# Designing a minibinder for ribosylnicotinamide kinase

The target is ribosylnicotinamide kinase from Bacteroidota.

Target sequence: MLKKVVILGPESTGKSTLAEALAKHFDCPWVPEFAREYVAKLTRPYTFDDLEEIARGQIRLEDLTALSTEQLLICDTDLLVLKVWSQHKYGTVSPWIEEQIGKRKYDLYLVTDIDIPWSADPQREYPEPEMRQYFFDWYKKLAAESGVPYRIISGKEKERKALAVQIIQEQLIKIN

Starting binder: QRRRFSPEERREARKAFIRRKLRAKFPNVPDDDLDEFVEEIAEPTNGYDMLKAFLSNPKFRGEALEYLKAAVRQ

The two are predicted to dock like this:
Amino acid sequence: MLKKVVILGPESTGKSTLAEALAKHFDCPWVPEFAREYVAKLTRPYTFDDLEEIARGQIRLEDLTALSTEQLLICDTDLLVLKVWSQHKYGTVSPWIEEQIGKRKYDLYLVTDIDIPWSADPQREYPEPEMRQYFFDWYKKLAAESGVPYRIISGKEKERKALAVQIIQEQLIKIN
Amino acid sequence: QRRRFSPEERREARKAFIRRKLRAKFPNVPDDDLDEFVEEIAEPTNGYDMLKAFLSNPKFRGEALEYLKAAVRQ
């Protein structure tokens, strides 16, 4: 049965770097955050309606990538990021996005901590540091409420990878 | 870690899985075209490279465009 691991966390906490490192370690595919591609192609500021399009793109990218693996898929984010983004920026979340969140199934959330400085991201949208704490607490709450096992990933890059590898091996080998 | 496969064995298992999933999704693609595409995407990669592979292949591009309707509408 395919196991899906989602990396959640605020912007600039190294989710994509961790996702790629884990995918390489486990010899499995990984799913980038679709929002980066979508927003990069816009010639205008995104709007509330764009969030549903981003959600559709993320779902399709995840499902397309899942066709290439039977055992493990590493996902740089899921739809929870769009729920947080939509609620924070617009005060509401598309009912369709909420419905899709309820339909998607994952096996583990890894929530990246804000305790390590990451390399600068020139497309970073949200400033620091109180906003990073605000979003981190929100992602923790959503992961805890999801009913899916979750763990906080802290430390420098090598420590984060090693911890995440250990946790994933536990899920794949010793969960049942 | 109950079973430890060689890299070659993992690749063949991955190809068999991909073929089964793609056949279910694209029932009318000829076997030769399906087998060629399965070989192309047998190595694990990221979702953007997967998307690129689908969009570059005429036998699969239509379904990939439907999956990425949001991106196409921009």

All structures and binding outcomes here are computed predictions, not measurements.

## L to F at position 22, F to Y at position 54, E to A at position 66

Problem: Would ordering this variant give a better predicted binder than the starting design?

Solution: No, a far worse one. Binder F22 gains packing on target L64 and L67, and binder Y54 still meets target L64. However, binder R20 loses its salt bridge to target E70, and the added hydroxyl may suit the greasy leucine patch poorly. The starting design remains the current lead.

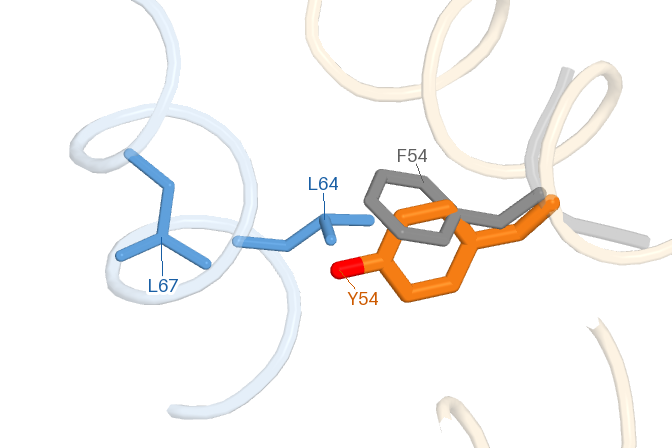
F to Y at position 54 near target L64 and L67, with the old side chain gray, the new orange and target residues blue. Here and below, any dashes link polar atoms that lie close in one sampled model; the discussion ignores those that don't recur across predictions.

## F to K at position 17, T to Y at position 45, R to N at position 73

Problem: Does this variant improve predicted binding?

Solution: No, it is a large regression, with no reliable docking. The substitutions remove binder F17, which lies against target T69 and E70, and binder R73, which pairs with target E53. Either loss could matter.

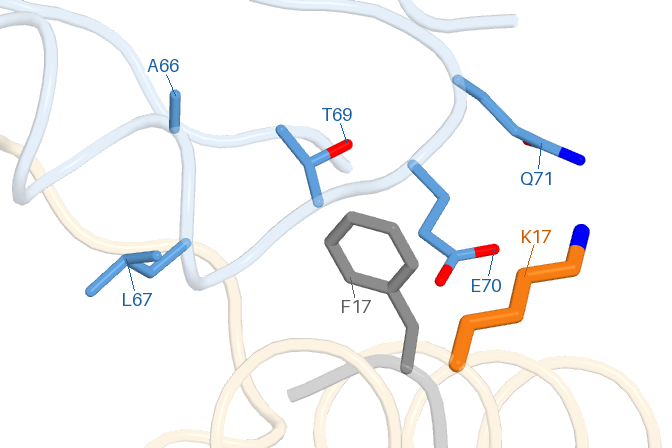
F to K at position 17, with target A66, L67, T69, E70 and Q71.

## I to E at position 18, R to Q at position 20, Q to M at position 74

Problem: Is this variant predicted to bind more poorly than the current lead?

Solution: Yes, much more poorly, and its placement is uncertain. In the binder's first helix, a charge replaces the isoleucine touching target S68, while neutral glutamine cannot keep the salt bridge to target E70.

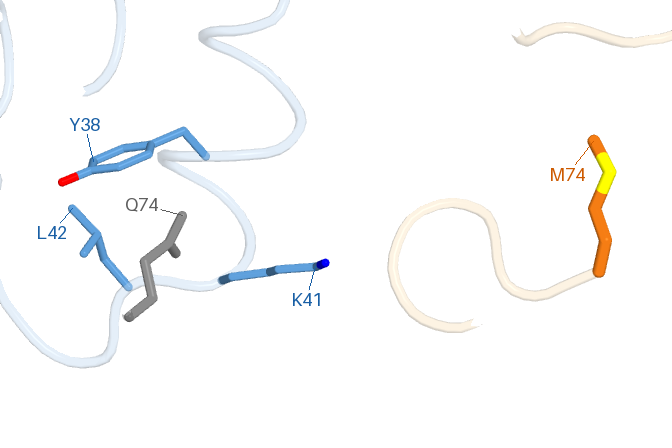
Q to M at position 74, overlaid on the earlier pose, with target Y38, K41 and L42.

## I to Y at position 18, Y to D at position 67, Q to V at position 74

Problem: In which direction do these substitutions push predicted binding?

Solution: Sharply downward. Binder Y18 adds a hydrogen bond to target S68's backbone, but the pose moves. In the fourth helix, binder D67 only grazes target R60, whereas tyrosine covered R60 and L64. Losing that ring is a plausible cost.

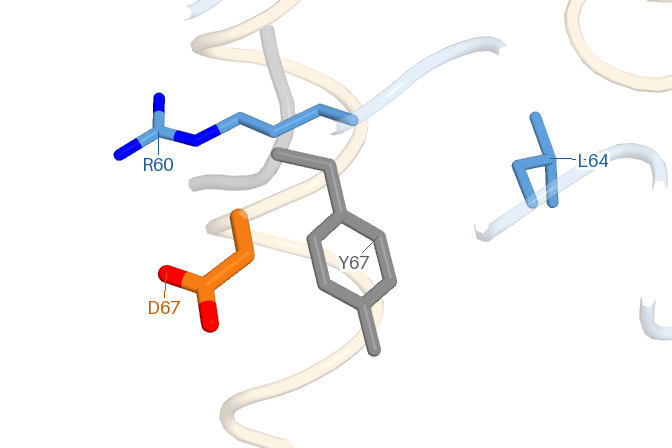
Y to D at position 67, with target R60 and L64.

## R to W at position 2, R to L at position 3, Y to F at position 48

Problem: Would dropping this variant mean missing a better predicted binder?

Solution: Yes, keep it; it becomes the current lead. Two arginines without stable contacts give way to binder W2, which hydrogen-bonds to target F26's backbone and touches Q71, and binder L3, which rests on target F26. Binder F48 gives up tyrosine's hydrogen bond to target E33 but adds target F34 to its packing. Broader nonpolar contact probably helps, though no substitution is tested alone.

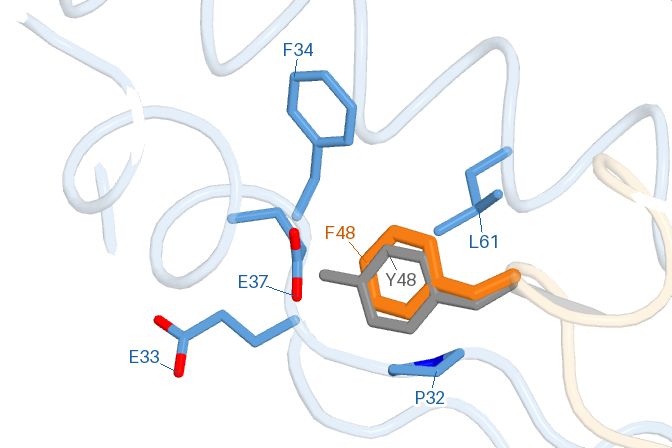
Y to F at position 48, with target P32, E33, F34, E37 and L61.

## L to P at position 3, T to S at position 45, A to R at position 70

Problem: Would ordering this variant give a better predicted binder?

Solution: No, a worse one. Binder S45 keeps the backbone hydrogen bond to target W30, but the pose shifts. Binder P3 leaves target F26, and binder R70 loses alanine's contact with target R56, perhaps through charge repulsion.

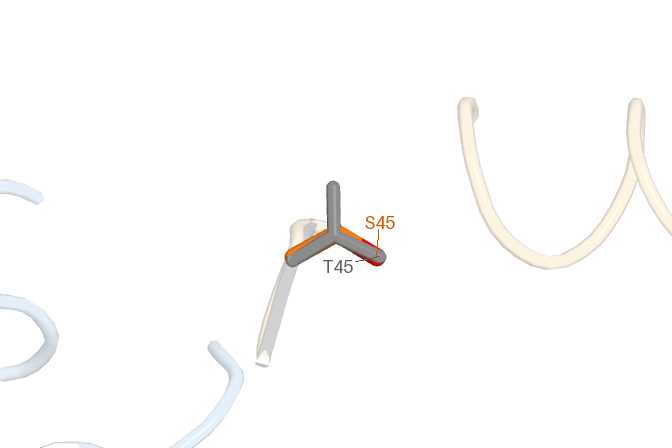
T to S at position 45, with no target residue near enough to draw.

## T to R at position 45, Y to F at position 67, L to M at position 68

Problem: Does this variant improve predicted binding?

Solution: No, it is about level, so the current lead stays. Binder R45 loses the backbone bond to target W30, binder F67 keeps target R60 and L64 but not D63, and binder M68 makes no lasting contact. These changes seem tolerable, or offset one another.

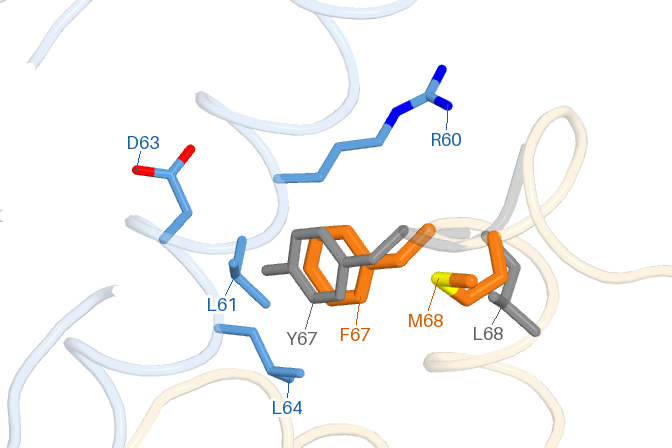
Y to F at position 67 and L to M at position 68, with target R60, L61, D63 and L64.

## R to K at position 10, R to K at position 20, A to I at position 70

Problem: Is this variant a poorer predicted binder than the current lead?

Solution: Yes. Binder I70 gains target F34, but neither lysine keeps arginine's salt bridge, to target D27 and E70 respectively. Charge alone seems insufficient; arginine's reach and broad hydrogen-bonding tip may be needed.

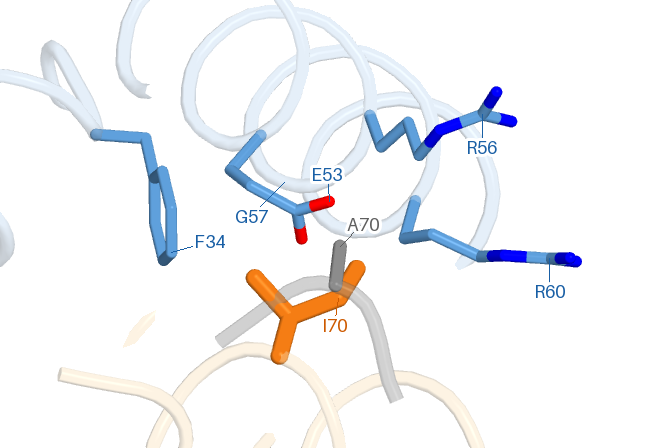
A to I at position 70, with target F34, E53, R56, G57 and R60.

## R to E at position 4, K to F at position 21, E to M at position 63

Problem: Which way do these substitutions push predicted binding?

Solution: Downward. Binder F21 and M63 touch target L67 as their predecessors do, while binder K25 loses it and binder E4 stays unengaged. The contacts do not clearly explain the decline.

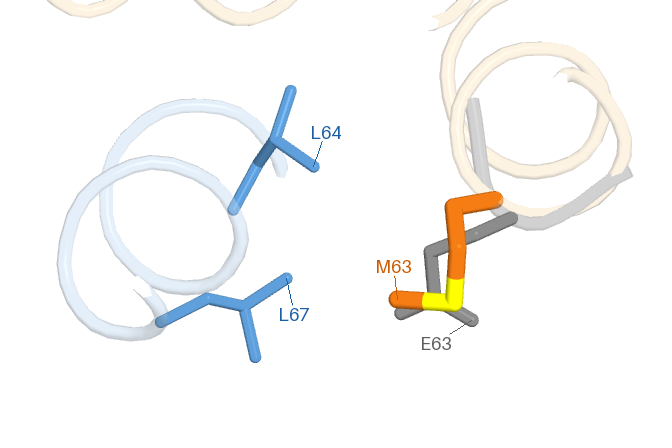
E to M at position 63, with target L64 and L67.

## I to V at position 18, P to E at position 44, F to W at position 48

Problem: Would dropping this variant mean missing a better predicted binder?

Solution: No, drop it; modelled binding declines. Binder V18 and W48 keep the same partners, but binder E44 abandons proline's packing on target D27, C28 and P29, and binder N46 loses target P32. The rigid proline may hold this loop in place.

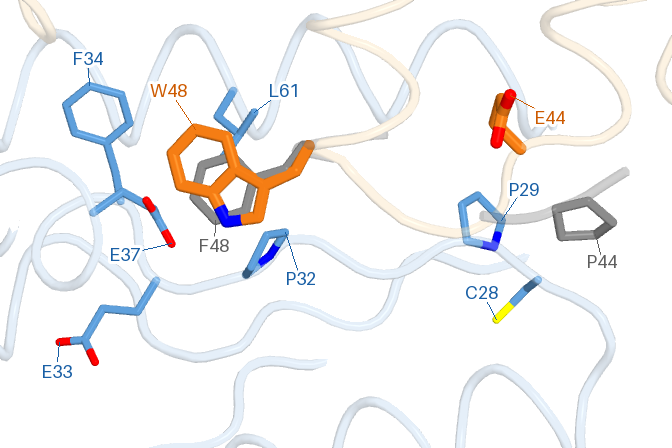
F to W at position 48 and P to E at position 44, with target C28, P29, P32, E33, F34, E37 and L61.

## F to T at position 17, N to V at position 46, E to F at position 63

Problem: Would ordering this variant give a better predicted binder?

Solution: No, a far worse one. Binder V46 keeps its partners, and binder F63 moves from target L67 to L64. Binder T17 no longer reaches target L67 or S68, a loss that may outweigh binder K21's new hydrogen bonds to the target backbone.

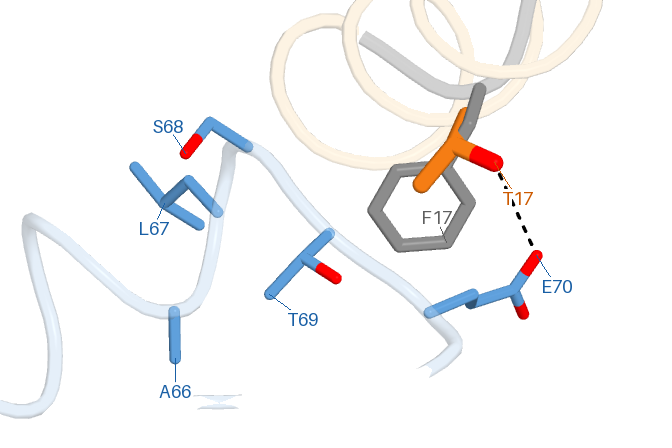
F to T at position 17, with target A66 through E70.

## I to Y at position 18, G to A at position 47, A to T at position 70

Problem: Does this variant improve predicted binding?

Solution: No, it regresses steeply, with no dependable pose. Binder G47, starting the third helix, bonds backbone to backbone with target W30, where even a methyl group may not fit. Tyrosine at binder position 18 is also suspect, having appeared in another large decline.

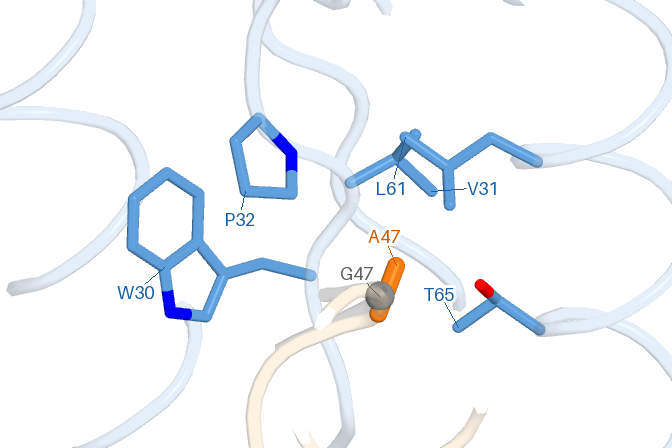
G to A at position 47, with target W30, V31, P32, L61 and T65.

## K to N at position 25, T to R at position 45, K to V at position 59

Problem: Is this variant a poorer predicted binder than the current lead?

Solution: No, it is better and becomes the current lead. Binder N25 and R45 loosen their contacts with target L67 and W30 respectively, and binder V59 has none. The gain may be indirect: binder L51, Y67 and L68 newly reach target L61, L67 and R60, respectively.

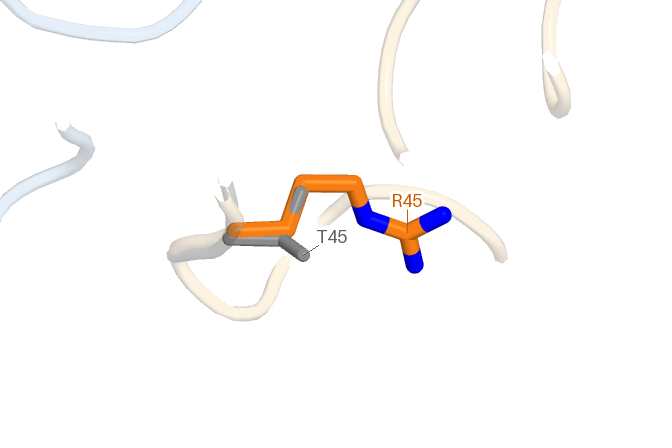
T to R at position 45, with no target residue within drawing range.

## R to I at position 14, I to V at position 18, L to R at position 51

Problem: In which direction do these substitutions push predicted binding?

Solution: Far downward, leaving no trustworthy pose. Binder R14's salt bridge to target D27 is removed, and a charge replaces binder L51 against target L61 and L64, where burying it is probably costly.

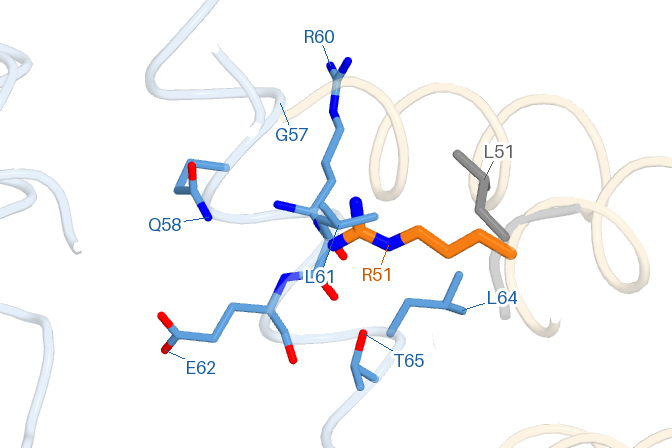
L to R at position 51, overlaid on the earlier pose, with target residues including R60, L61, L64 and T65.

## R to H at position 10, R to Y at position 45, F to H at position 48

Problem: Would dropping this variant mean missing a better predicted binder?

Solution: No, predicted binding falls steeply. Binder Y45 restores the backbone bond to target W30, but binder H10 loses target D27. Binder H48 hydrogen-bonds to target E37 while losing F34 and L61, suggesting that nonpolar packing matters more here.

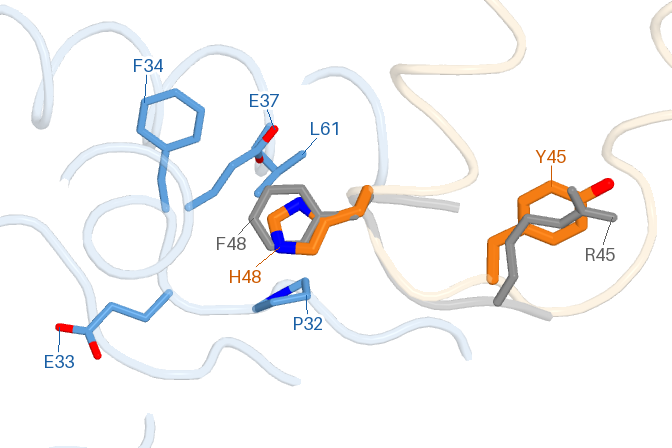
F to H at position 48 and R to Y at position 45, with target P32, E33, F34, E37 and L61.

## A to R at position 13, Y to F at position 67, L to M at position 68

Problem: Would ordering this variant give a better predicted binder?

Solution: Yes, and it becomes the current lead. Binder F67 adds target D63 to L64 and L67, and binder M68 gives up target L64 but hydrogen-bonds through its backbone to target R60. These two substitutions also appear in the earlier level variant, so the gain may depend on context or on binder R13, which has no stable target contact.

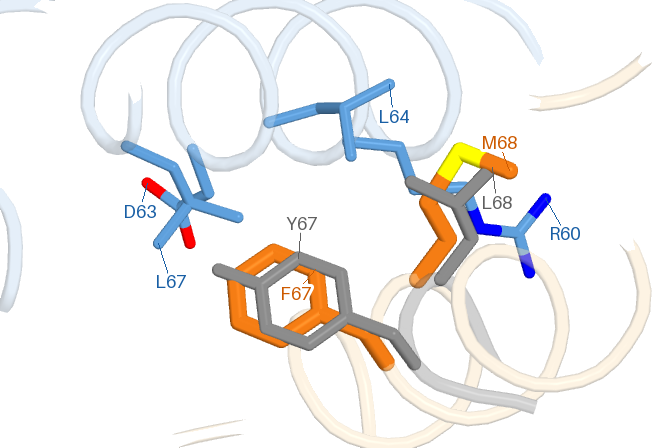
Y to F at position 67 and L to M at position 68, with target R60, D63, L64 and L67.

## What this target wants

This last variant is the best overall, with a confidently modelled interface and far better predicted binding than the start.

Final binder: QWLRFSPEERRERRKAFIRRKLRANFPNVPDDDLDEFVEEIAEPRNGFDMLKAFLSNPVFRGEALEFMKAAVRQ

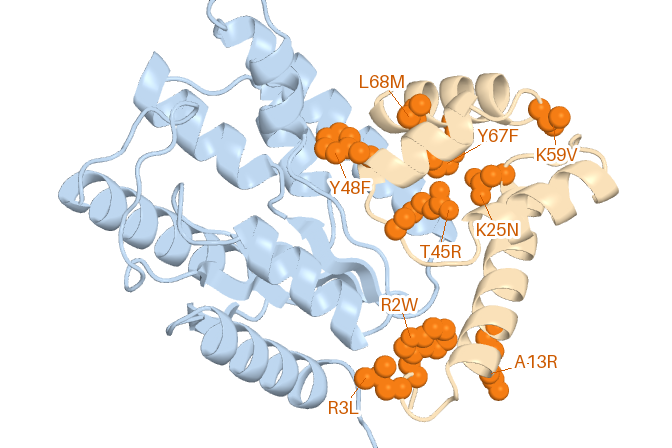
The final complex, with the target pale blue, the binder pale orange and side chains changed from the start as orange spheres.

The predictions favor nonpolar side chains along the target helix bearing L61, L64 and L67, supplied by binder F48, L51, F54 and F67. They also favor binder W2 and L3 around target F26, F17 over target S68 to E70, and I18 against target S68. Binder P44 and G47 suit the close approach to target D27 through W30. Arginines are favored at binder positions 10 and 14 for target D27, and at 20 for target E70.

The predictions disfavor charge at binder positions 51 and 67, histidine at 48, a small or charged residue at 17, any enlargement at 47, and replacing those arginines, even with lysine. Because substitutions are always tested in groups, each preference remains an inference.